Student: One glutamate on a loop of our target, peptide methionine sulfoxide reductase MsrB, is ringed by hydrogen bonds from the starting nanobody.

The target sequence is: MGGEKVVKTEAEWRAQLTPEQYRVTREHGTERACTGAYWNTKDNGVYVCVCCDQPLFDSLSKFDSGTGWPSFAEPVADEHVSTRTDRSHFMVRTEILCSRCDAHLGHVFPDGPPPHGLRYCLNSVALKLVPRSEPGQKK

The starting nanobody is: QVQLVESGGGLVQAGGSLRLSCAASGFTVSSVSTYWYRQAPGKEREWVAAITSGTGRTEYADSVKGRFTISRDNAKNTVYLQMNSLKPEDTAVYYCYVPLHDDYWGQGTQVTVSA

The two are predicted to dock like this:
């Protein structure tokens, strides 16, 4: 019953995703602060991966971080995200990826709210908000 | 292997209470958000309540707020739904659901509320 990775070619992803979705999720881009769909929304639901629809974050864990990007205290399941060290010019950050399809989502920081102290700072364009009445039912 | 087993359903009079259990195996309930859904005959499955993974924050559908409480007992690896002030419209099969590497649903437990 282990989950299986979703692997597609560059052409397949480009056919599925908008240019901005592709740039962020497949080329590790970052949307501009305060420009994404979800940075200040309070709508209820589950944020799924825009690439593969894996549930990633529940709106219950969303909080206002003041950063201009949507921020979450924890994922819906620990195994739905994976981490990788990102050694950019001026800092070491922890990249967050969708564990099913390796989409780049954003970064996690140790300056979040209790009890975990974590802030998952994500790109809106990597996410799609769905109502809880529509769980990912791929059976 | 991941498994969810609901229990605690039954026949109850309006105004009464039931506590449903969702016993989990194959994963730790605090590692994933857990959701209760229900489905009445001839209707689509609807969301009832949610509890987040580590933080344990909860939310409820408007139709059950103030009457139902979702909770979690990590030592027993079990999620509960305490249903108070039951109404005939709460009659349904109740399912727990977790979004792990796949979507996992329990087989459901019947709740019947008589007038």

Which residue is it?

Tutor: It is the target's E74, numbering each chain sequentially rather than by an antibody scheme. Every structure and binding outcome here comes from a prediction model, not from measurement. Mutations are always in the nanobody, and each design is compared with the reference, the best so far.

Student: What happens with T55V and R57V in CDR2?

Tutor: The design ranks far worse. In the reference, T55 hydrogen-bonds to target E74, and R57 to the backbone of target L60. Valine side chains can do neither, but with no reliable pose, the cause stays uncertain.

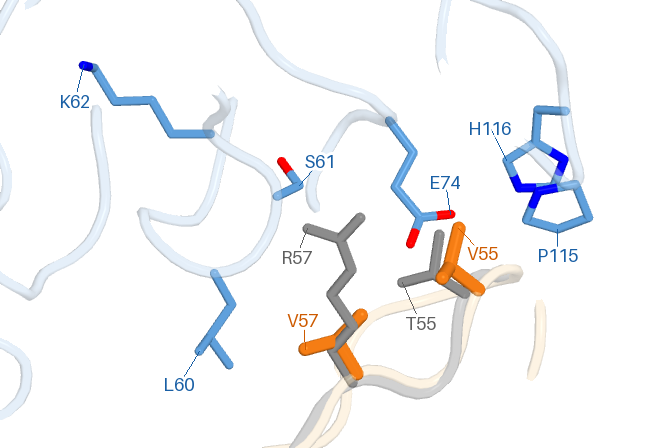
T55V and R57V near target L60 and E74, with old side chains gray, new ones orange and target residues blue. Throughout, dashed lines are the polar contacts of just the one model drawn; only those that persist from model to model count as bonds in the text.

Student: And H101F in CDR3?

Tutor: Predicted binding is about the same, so the reference stays. Histidine lies against target M1, G2 and G3. Phenylalanine trades M1 for Q54, apparently an even exchange between rings.

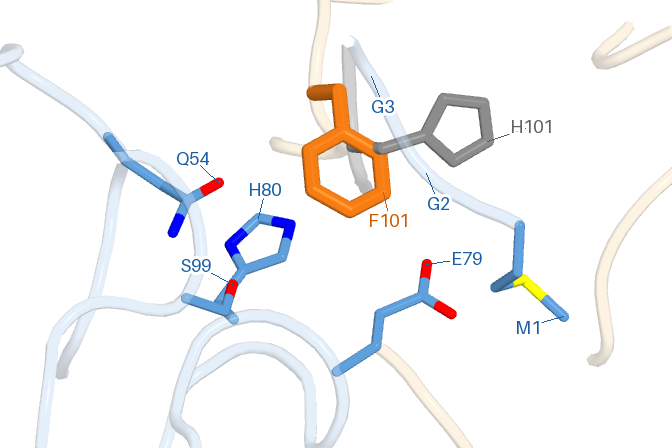
H101F with target M1, G2, G3 and Q54.

Student: How does Y35H in CDR1 fare?

Tutor: It ranks far worse. Tyrosine hydrogen-bonds to target D58 and rests against R132. The variant has no dependable pose, perhaps because the shorter histidine cannot reach D58.

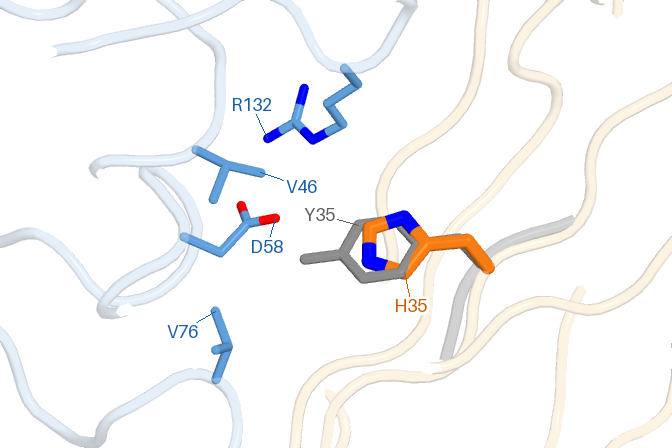
Y35H laid onto the earlier design's pose, with target D58 and R132.

Student: What about S53A in CDR2?

Tutor: Predicted binding is stronger, and this becomes the reference. Serine hydrogen-bonds to target E74 and the backbone of P75, whereas alanine holds E74 through its own backbone. The hydroxyl seems dispensable, though the contacts don't explain the gain.

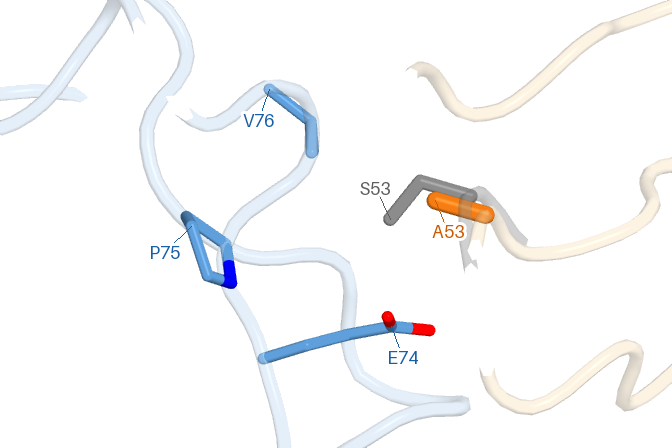
S53A with target E74, P75 and V76.

Student: Suppose we combine S31F in CDR1 with L100F in CDR3.

Tutor: That ranks far worse. S31 only grazes target V76, A77 and D78, while the backbone of L100 bonds to target H80. No credible pose emerges, and either bulky ring might crowd this stretch.

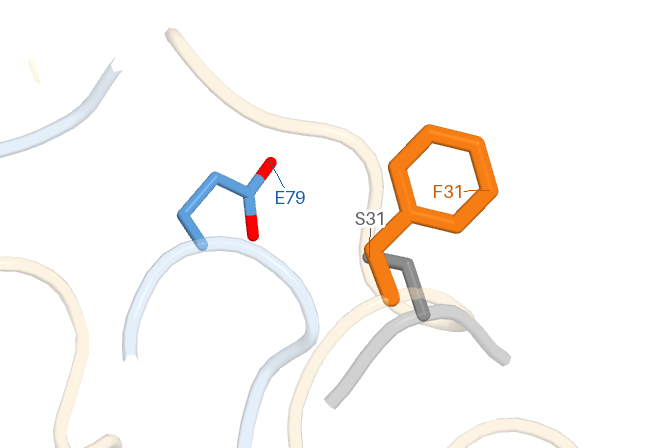
S31F with target E79.

Student: What do P99V and H101K do in CDR3?

Tutor: Predicted binding is much weaker. Valine sits against target P55 instead of V76, and lysine against G3 instead of G2. Their backbone hydrogen bonds to target H80 and E79 both disappear. Losing proline's rigidity may reshape the loop, but the lysine could also contribute.

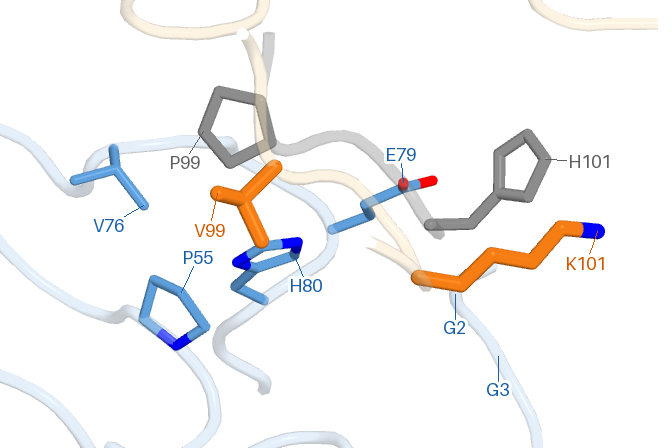
P99V and H101K with target G3, P55, E79 and H80.

Student: And D102V with D103S, further along that loop?

Tutor: The pair ranks worse. D102 lies against target M1, and D103 brushes Q137. Valine merely skims target G3 and serine has no lasting contact, so the loop may lose some peripheral support.

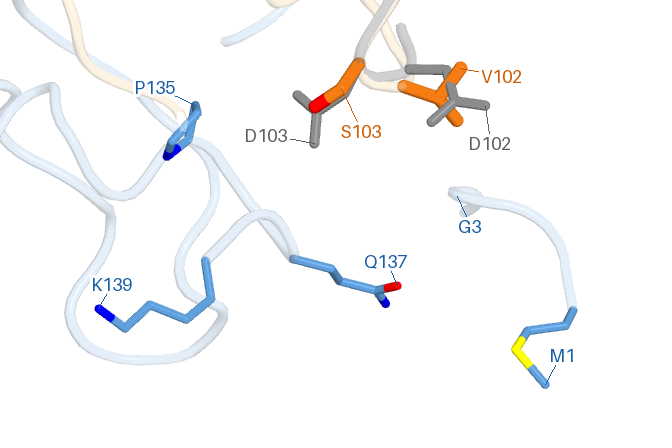
D102V and D103S with target M1, G3 and Q137.

Student: How about A50L and T52I in CDR2?

Tutor: Predicted binding is far weaker, with no trustworthy pose. A50 just reaches target L60, while T52 leans on L60 and hydrogen-bonds to E74. Isoleucine removes that hydroxyl and both mutations add bulk, either of which could matter.

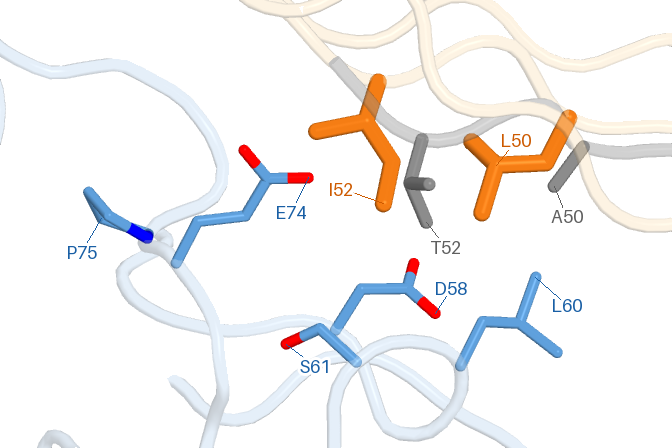
A50L and T52I with target L60 and E74.

Student: What does P99H do alone?

Tutor: It ranks far worse. Histidine contacts target P55 and H80 but gives up proline's packing on V76 and backbone bond to H80. Nanobody H101 also loses its bond to target E79, suggesting that proline positions its neighbours.

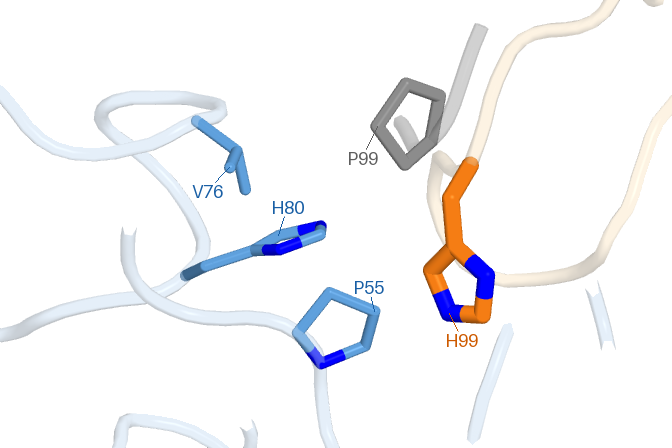
P99H with target P55, V76 and H80.

Student: And S31N with T52V?

Tutor: Predicted binding is much weaker, without a convincing pose. S31 has only glancing contacts. Valine is about threonine's size but cannot hydrogen-bond to target E74, which points toward the missing hydroxyl, although S31N cannot be excluded.

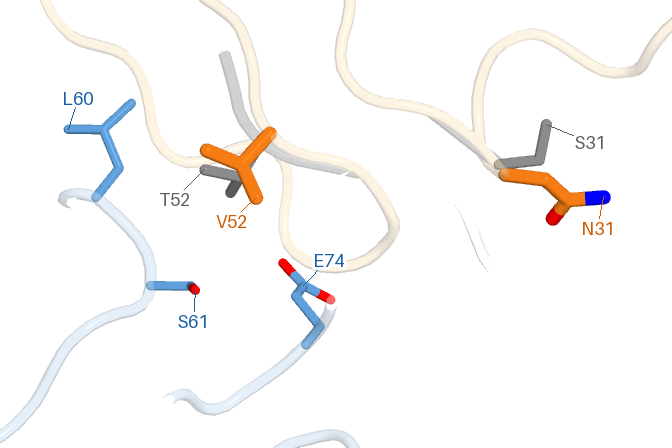
S31N and T52V with target L60, S61 and E74.

Student: What comes of V32K in CDR1?

Tutor: It ranks worse. Lysine keeps valine's contact with target A77 and adds a salt bridge to E79. However, nanobody H101 loses its hold on target E79 and G2, so the new charge pair may displace more useful contacts.

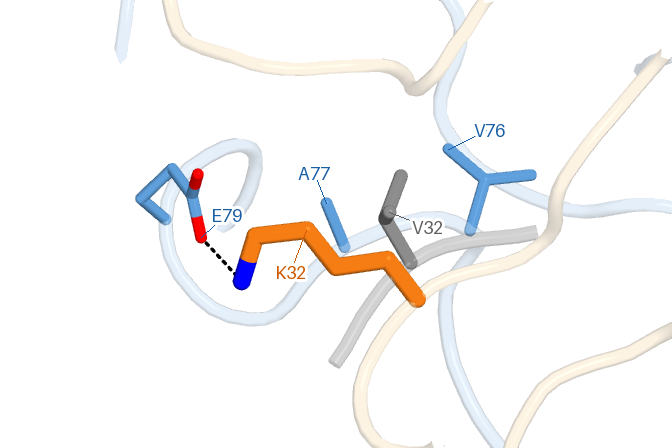
V32K with target A77 and E79.

Student: And S33N next door?

Tutor: The ranking is essentially unchanged, so it is not kept. Both residues touch target V76 and pair with it backbone to backbone, a bond that depends little on the side chain.

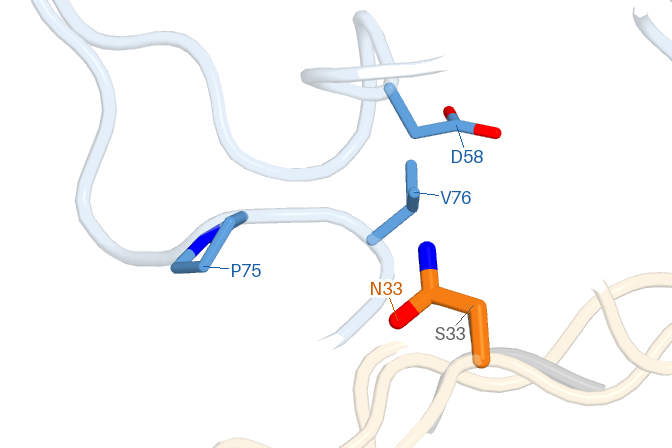
S33N with target D58, P75 and V76.

Student: What about G54R in CDR2 together with H101F?

Tutor: This ranks better and becomes the reference. Arginine keeps glycine's backbone bond to target E74, lies along E74 and P75, forms a salt bridge with D78 and hydrogen-bonds to Y120. Phenylalanine covers target G2, G3 and Q54, and its backbone bonds to H80 rather than E79. Since H101F was neutral earlier, arginine on this acidic patch is the likelier contributor, but it is never tested alone.

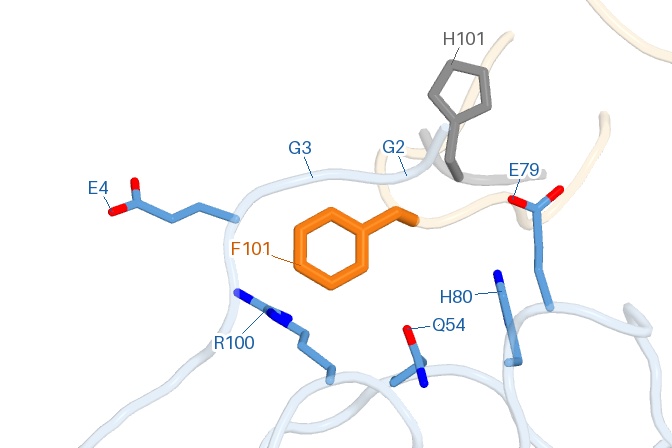
H101F with target G2, G3, Q54, E79 and H80.

Student: How do T52S and T55L fare in CDR2?

Tutor: Predicted binding is stronger, and both carry forward. Serine stays against target L60 and makes a hydrogen bond to E74 that T52 lacks in the current reference. Leucine gives up threonine's side-chain bond to E74, keeps the backbone one, and extends its packing from target P115 to E74 and H116. A small donor beside a larger hydrophobic group seems to fit, though their effects cannot be separated.

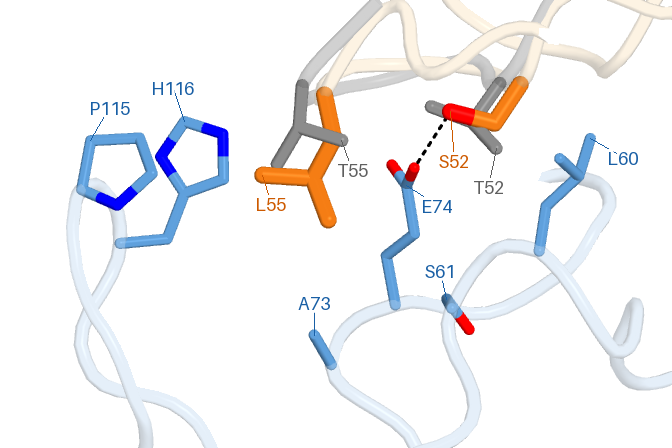
T52S and T55L with target L60, E74, P115 and H116.

Student: And G26Q in CDR1 with D103M in CDR3?

Tutor: The design ranks about level, and the reference stands. Position 26 stays clear of the target either way. Methionine keeps aspartate's contact with target G136 and adds Q137, to no evident benefit.

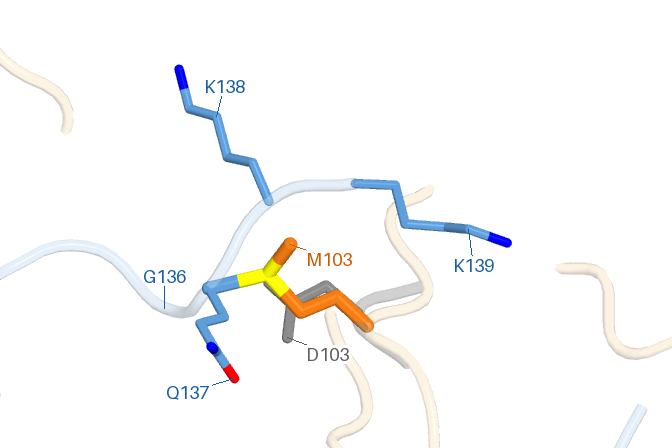
D103M with target G136 and Q137.

Student: What does R57L do in CDR2?

Tutor: Predicted binding holds steady, so it is not adopted. Leucine loses arginine's hydrogen bond to the backbone of target L60 but lies against L60 and S61. Packing apparently suffices here, so losing that bond alone is unlikely to explain the earlier double-valine result.

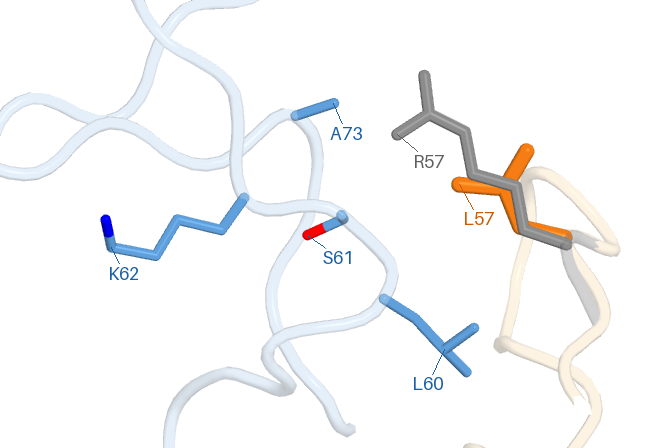
R57L with target L60 and S61.

Student: And E59S in CDR2 with L100Q in CDR3?

Tutor: Predicted binding is weaker. Serine still touches target L60 but loses glutamate's hydrogen bond to N44 and salt bridge to R132. Glutamine, like leucine, hardly meets the target, yet neighbouring F101 loses its bond to target H80. Either mutation could be responsible.

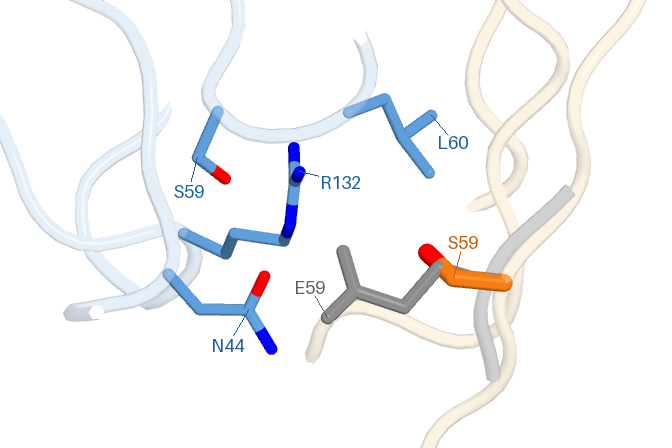
E59S with target N44, L60 and R132.

Student: Which design is best overall?

Tutor: The one carrying T52S, S53A, G54R, T55L and H101F. It ranks far better than the start, with moderate confidence in its predicted interface.

Its sequence is: QVQLVESGGGLVQAGGSLRLSCAASGFTVSSVSTYWYRQAPGKEREWVAAISARLGRTEYADSVKGRFTISRDNAKNTVYLQMNSLKPEDTAVYYCYVPLFDDYWGQGTQVTVSA

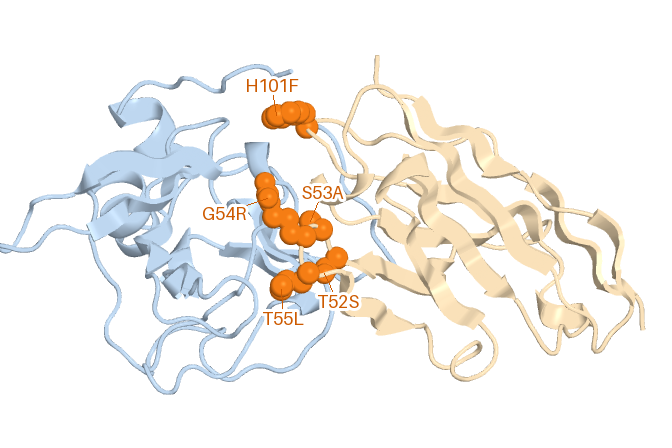
The final complex, with the target pale blue, the nanobody pale orange and side chains that differ from the start as orange spheres.

Student: So what does this target want from a binder?

Tutor: The predictions favor a CDR2 built around target E74: a small hydroxyl at 52, alanine at 53, arginine at 54 reaching target D78, and leucine at 55 against target P115 and H116. Apart from alanine, these gains come in paired mutations.

They also favor keeping nanobody Y35 for target D58, E59 for target N44 and R132, and P99 ahead of a ring at 101. The backbone of CDR1 pairs with target V76 and D78, while framework Y37, W47 and W105 cover target R132 and P135. Positions 33 and 57 allow some variation.

Avoid histidine at 35, lysine at 32 and replacing P99. Be wary of hydrophobic side chains at 52 and added bulk at 31, 50 or 100, though those appear only in combinations. A new salt bridge may not improve predicted binding if it costs existing contacts.